# Nanobody substitutions against a Nitrobacteraceae DNA-binding protein

The target is a DNA-binding protein from Nitrobacteraceae, possibly a single domain of it.

Target sequence: MDAATTPLNALPETLAGRLTLGAIARLDPETLLHEHEAAEVLLHSKRTLERWRSLGKGPKAKKIGARRVAYTVGAVLEFAGVAA

Starting nanobody, numbered sequentially along the chain: EVQLQASGGGLVQAGGSLRLSCAASGRTDDITAMAWFRQAPGKEREFVTAINLISGKTSYTDSVKGRFTISRDNAKNTVYLEMNSLKPEDTAVYYCATLVGGPWKGVTRESEYDYWGQGTQVTVSS

Folding the sequences together gives this model.
């Protein structure tokens, strides 16, 4: 199994089933989210985040493999204007 | 591409009220914020207000705070600007604009906005 199939940073079990800005604000800012998790938090689709990234927009992404990206909690919160 | 249609402008007496509408169509699923700017004759276009479509957070320029309210209709991709206690210095062309994938931190800077409406004239007489 390569890194593409391994969860980067699983959300705490108490947050399972709902991903919100408030929920992730309690996590370490360096915690990594999958793109679909960042999309859920931002109330947009994964496809939308992919399109923003292709335009040089969206939250700052980290490349974690040849075709994989992740987002830190900090980057998502900063993009959304929740915290500095 | 996004098309924006602003409407609701007109002539009112000082102290009066108006409600502006801005309807977005096209590829609206990418929008992260919507804003109103205004341009008075002989002046540069200035930020008035914005709403964050992710968090619902709002921002207002100081001169309109307490008098103007921005809101949204989630069903219609439409934002509204409720303008109360209007003053002659509010006279301007009001433009709506959309921020596509841009961070909230840049919401007051017109250069960050991707699509703009044609504008609607608001004239406040004394």
């Amino acid at each position: 199994m390569d890194a593409a199939t391994t969860p980067l940073n699983a959300l705490p079990e108490t947050l399972a089933g709902r991903l919100t800005l408030g929920a992730i604000a309690r996590l370490d800012p360096e915690t990594l989210l999958h793109e679909h998790e960042a999309a859920e938090v931002l109330l947009h689709s994964k496809r939308t985040l992919e399109r923003w990234r292709s335009l040089g927009k969206g939250p700052k992404a980290k490349k974690i493999g040849a075709r994989r990206v992740a987002y830190t909690v900090g980057a998502v919160l900063e993009f959304a204007g929740v915290a500095a | 591409e996004v098309q924006l249609q602003a409407s609701g402008g007109g002539l009112v007496q000082a102290g009066g009220s108006l409600r502006l509408s801005c309807a977005a169509s096209g590829r609206t699923d990418d929008i992260t914020a919507m804003a109103w700017f205004r341009q008075a004759p002989g002046k540069e276009r200035e930020f008035v207000t914005a709403i964050n479509l992710i968090s619902g957070k709002t921002s207002y320029t100081d001169s309109v705070k307490g008098r103007f309210t921005i809101s949204r209709d989630n069903a219609k991709n439409t934002v509204y600007l409720e303008m109360n206690s209007l003053k002659p210095e509010d006279t301007a062309v009001y433009y709506c604009a959309t921020l596509v994938g841009g961070p909230w931190k840049g919401v007051t800077r017109e250069s960050e906005y991707d699509y703009w409406g044609q504008g609607t004239q608001v004239t406040v007489s004394s």

All structures here are computed models, and the effects on binding are predicted from them rather than measured.

## The CDR loops along the target's side chains and backbone

Step 1 combines D30V in CDR1 with G101K in CDR3, and the predicted verdict is strongly detrimental. In the starting design, binder D30 forms a salt bridge with target R51 and a backbone hydrogen bond with target W52, while binder G101 bonds backbone to backbone with target G58. The variant cannot be placed reliably on the target. Losing the acid or crowding the backbone contact could each be responsible.

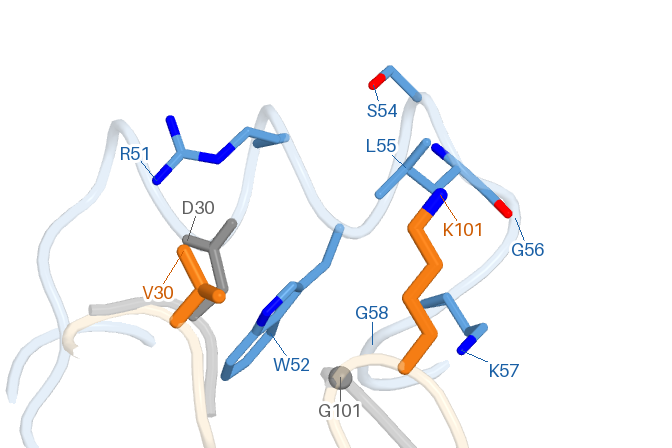
D30V and G101K are laid onto the earlier design's pose, with old side chains gray, new ones orange and target residues, including R51, W52, K57 and G58, blue. In every panel, a dashed line is a polar contact in that particular model; some don't hold up in repeat predictions, and the text doesn't count them.

Step 2 makes L53V in CDR2, after which predicted binding is on par with that of the running best, still the starting design. Neither leucine nor valine keeps a steady contact with the target, which probably explains the indifference. L53 stays.

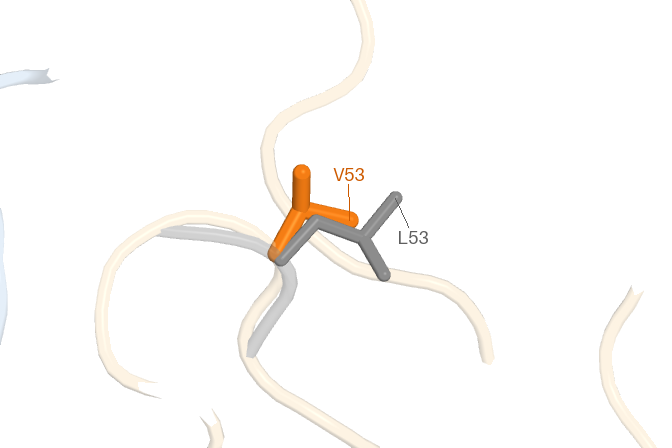
L53V is shown with no target residue close enough to draw.

Step 3 pairs D29E with G101E, and the computed outcome is a large loss of binding. Binder D29 has a backbone hydrogen bond to target H44 and a salt bridge with target R51, but the variant yields no dependable complex for comparison. Since glutamate preserves the charge at 29, suspicion leans toward the loss of the glycine.

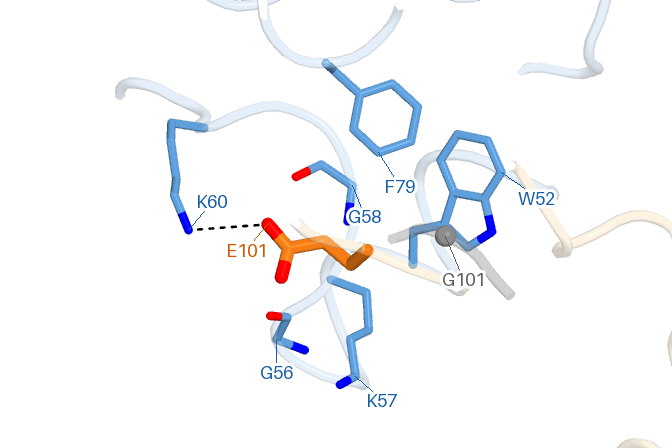
G101E is shown among target W52, G56, K57, G58, K60 and F79.

What K57R in the binder's CDR2 does in step 4 is leave predicted binding about as it was. Lysine and arginine both hydrogen-bond to the backbone of target G81, so either long, basic donor appears to serve. The lysine is retained.

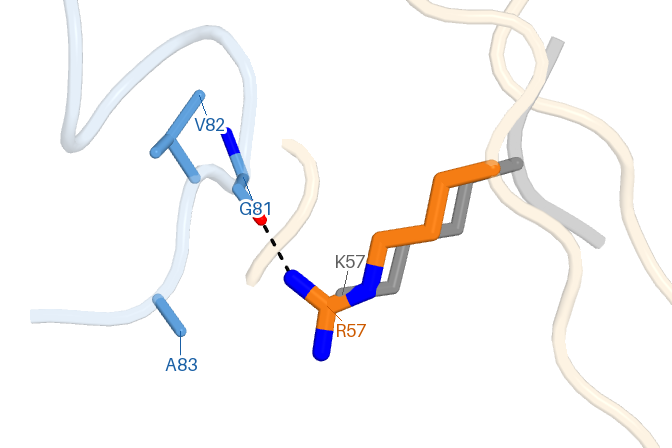
Binder K57R is shown beside target G81, V82 and A83.

Step 5's variant, R27T with G101D, is seemingly a far weaker binder when modelled with the target. Binder R27 lies near the like-charged target R51, so removing it might ease repulsion, but no trustworthy pose emerges to show this. Every replacement of binder G101, basic or acidic, accompanies a large loss. That suggests a need for glycine, although none is tested alone.

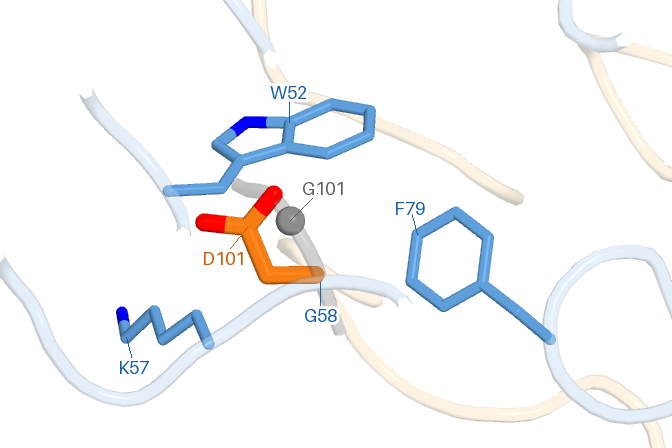
G101D is shown with target W52, K57, G58 and F79.

## Around target L21 and F79 to V82

Under S55M in CDR2, step 6, predicted binding to the target is improved. The serine only grazes target L21 and A80, whereas methionine rests against target L21 and V82. A longer, flexible, nonpolar side chain plausibly covers a hydrophobic patch that serine can hardly reach. The gain comes even though the salt bridge from binder D29 to target R51 disappears, and S55M is carried forward.

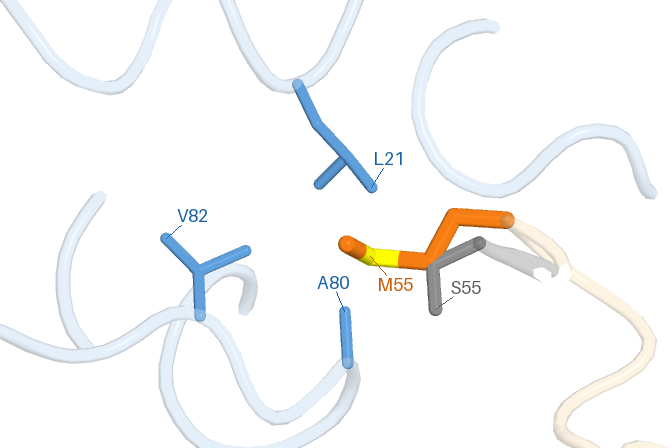
S55M is shown with target L21, A80 and V82.

Step 7 tests W104F in CDR3, and the predicted verdict is detrimental. Like tryptophan, phenylalanine bonds backbone to backbone with target F79 and lies against target G81, so the contacts do not explain the loss. The larger ring may simply cover the exposed backbone at that glycine better. W104 stays.

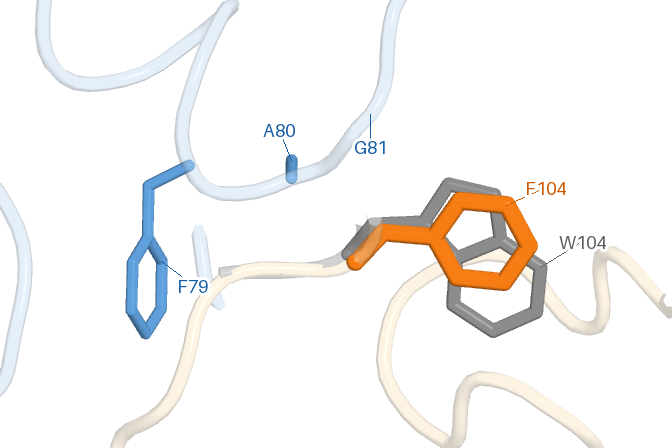
W104F is shown with target F79, A80 and G81.

## CDR1, CDR3 and the target's basic residues

After D29A and G102S in step 8, predicted binding is far worse than that of the running best. Beforehand, binder D29 holds its backbone hydrogen bond to target H44, and binder G102 just brushes target F79. Afterwards the binding mode is uncertain. Alanine can in principle keep a backbone bond, so the glycine may matter for loop shape, but the two effects cannot be separated.

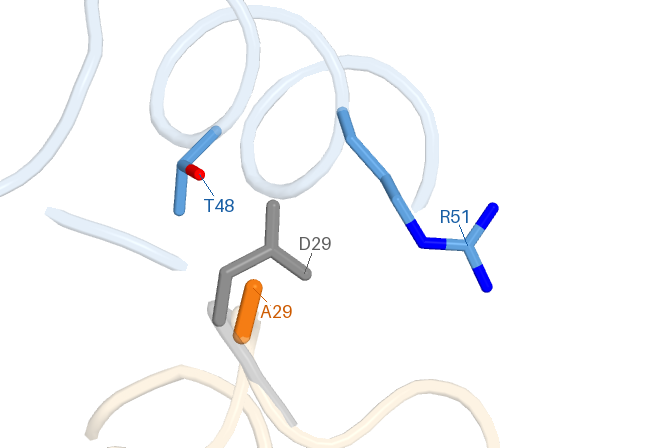
D29A is shown near target T48 and R51.

Step 9 brings V100W and D114N to CDR3, and the expected outcome is a loss of binding. Both original residues engage target K57, V100 through a backbone hydrogen bond and D114 through a salt bridge. The new tryptophan leans on target W52 and L55 instead, and the neutral asparagine scarcely reaches the lysine. The added nonpolar contact apparently fails to repay the loosened hold on target K57, and neither substitution is kept.

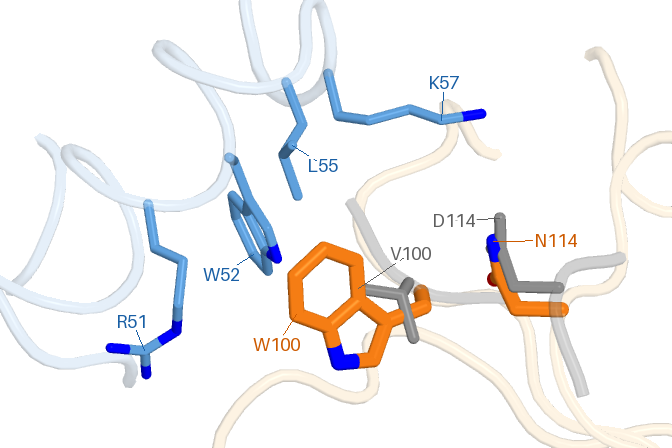
V100W and D114N are shown with target R51, W52, L55 and K57.

What D29E and L53V do together in step 10 is boost predicted binding. Binder E29 keeps the backbone bond to target H44 and restores the salt bridge with target R51. Binder V53 makes glancing contact with target H44, while binder I54 loses its packing against target F79.

Glutamate's extra reach is the likelier cause, since L53V alone changes little in step 2, though that comparison predates M55. The result also strengthens the case against G101E in step 3. Both substitutions join S55M in the running best.

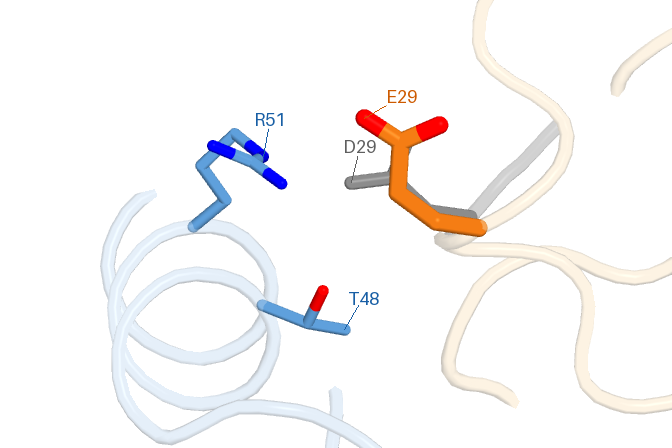
D29E is shown near target T48 and R51.

Step 11's R109K variant, modelled in complex with the target, is seemingly no different as a binder. This CDR3 position has no lasting contact with the target as either residue, and its charge is unchanged. R109 stays.

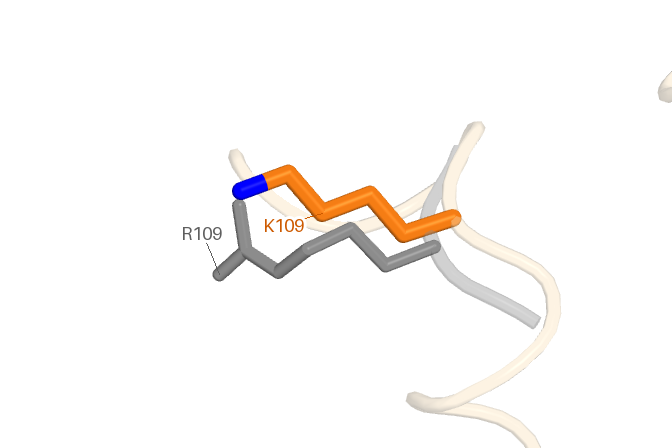
R109K is shown with no target residue within drawing distance.

Under the binder substitutions D30H and K57N in step 12, predicted binding is severely impaired. In the running best, D30 packs against and hydrogen-bonds to target T48, alongside its links to target R51 and W52. Histidine keeps the T48 and W52 contacts but merely rests against R51, without a salt bridge. The shorter binder N57 loses the bond to target G81.

Elsewhere, binder I54 regains target F79, but binder R27 stops packing against target R51 and binder M55 leaves target L21. The lost polar contacts are plausible causes, though neither substitution can be singled out.

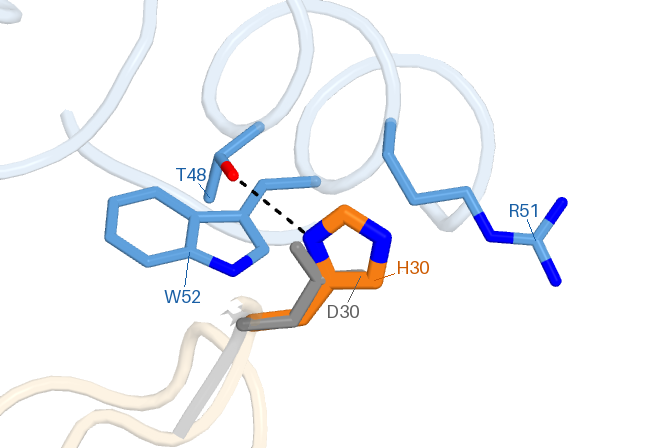
D30H is shown with target T48, R51 and W52.

## The loops beside target E78 to A80

Step 13 tests G102V, and the computed verdict is strongly detrimental. The glycine has only marginal contact with target F79, yet with valine the model finds no convincing placement for the binder. This substitution stands alone, so the loss belongs to position 102. CDR3 probably needs glycine's small size or backbone freedom here, which could also account for step 8.

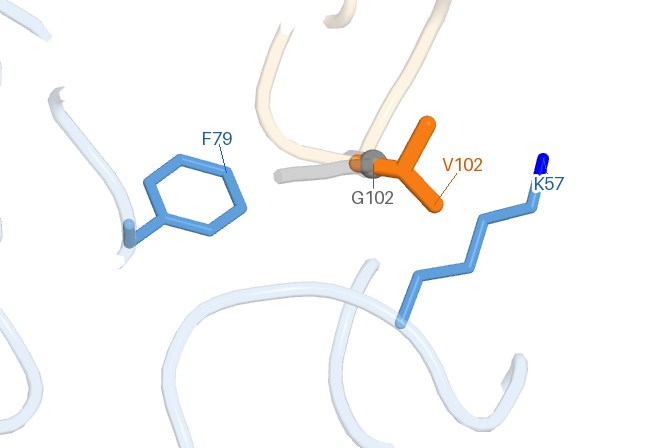
G102V is shown with target K57 and F79.

After N52S in CDR2, step 14, predicted binding is better than that of the running best. The asparagine hydrogen-bonds to the backbone of target A80, whereas serine has no consistent target contact. Meanwhile, binder I54 shifts its packing from target A80 to F79. The smaller residue may let CDR2 settle with I54 against the aromatic ring, an indirect gain that could outweigh the hydrogen bond. N52S is carried forward.

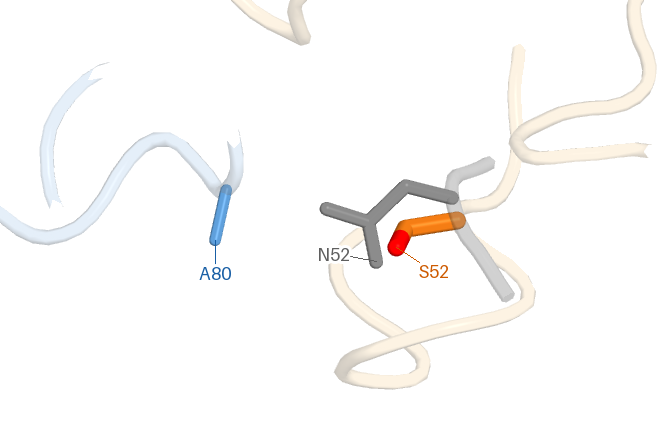
N52S is shown beside target A80.

Step 15 combines D30L with P103R, and the predicted outcome is a loss of binding. Leucine lies against target T48 and R51 and keeps the backbone bond to target W52, but gives up aspartate's hydrogen bond to T48 and salt bridge with R51. Binder R27 also loses its packing against that arginine, and binder E29 its salt bridge.

Binder R103 keeps proline's contact with target F79 and gains a salt bridge with target E78, but binder K105 loses its own bridge to E78. The pair thus seems to trade partners at E78 while weakening the network around target R51, and it is not kept.

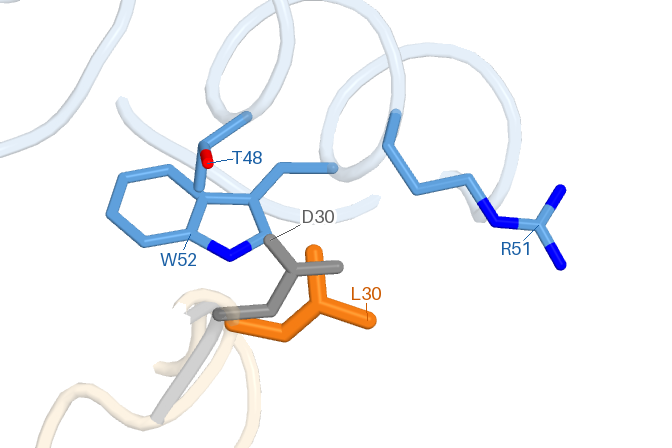
D30L is shown with target T48, R51 and W52.

Under G102Y and D114N in step 16, modelled binding is greatly impaired. Binder G102 sits lightly against target F79 and binder D114 pairs with target K57, while the variant has no reliable pose. A bulky ring at 102 could be enough to explain this, given step 13, and removing the acid may add to the loss.

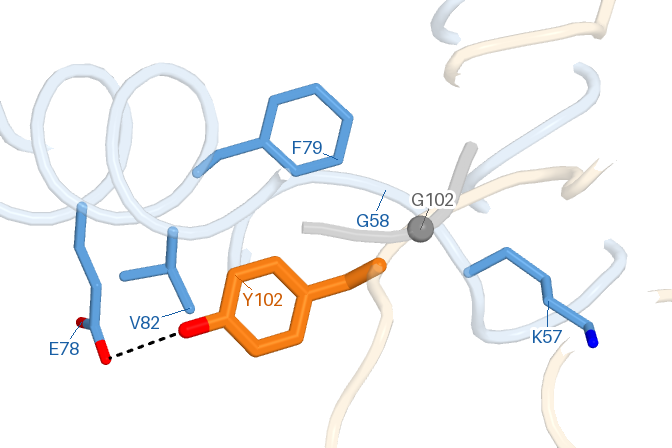
G102Y is shown with target K57, G58, E78, F79 and V82.

## The interface as a whole

The best design overall comes from step 14. It carries D29E, N52S, L53V and S55M, has a confidently modelled interface, and is predicted to bind far better than the start.

Final sequence: EVQLQASGGGLVQAGGSLRLSCAASGRTEDITAMAWFRQAPGKEREFVTAISVIMGKTSYTDSVKGRFTISRDNAKNTVYLEMNSLKPEDTAVYYCATLVGGPWKGVTRESEYDYWGQGTQVTVSS

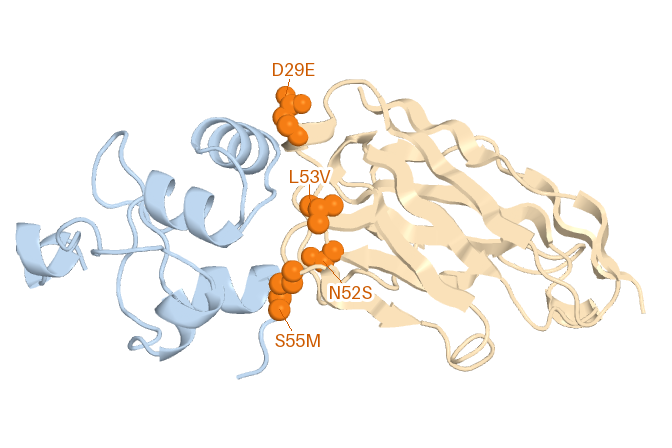
The whole final complex is shown with the target pale blue, the binder pale orange and the side chains that differ from the start as orange spheres.

The predictions favor acids facing the target's basic residues: binder E29 and D30 at target R51, and binder D114 at target K57. Binder K105 supplies the opposite charge for target E78. They also favor nonpolar coverage, with binder M55 on target L21, A80 and V82, binder I54 on target L42 and F79, and binder T32 and P103 against that same phenylalanine. Within the binder, tryptophan is preferred to phenylalanine at 104 and serine to asparagine at 52, while either lysine or arginine suits 57. Conservative substitutions at 53 and 109 matter little alone.

The predictions argue most strongly against replacing binder G102 and, on evidence from paired substitutions only, G101. Removing the acids at binder 30 or 114 also looks unfavorable, with the same caveat. The favored binder keeps both CDR3 glycines, meets the target's R51 and K57 with carboxylates, and reaches its hydrophobic patch with a long nonpolar side chain from CDR2.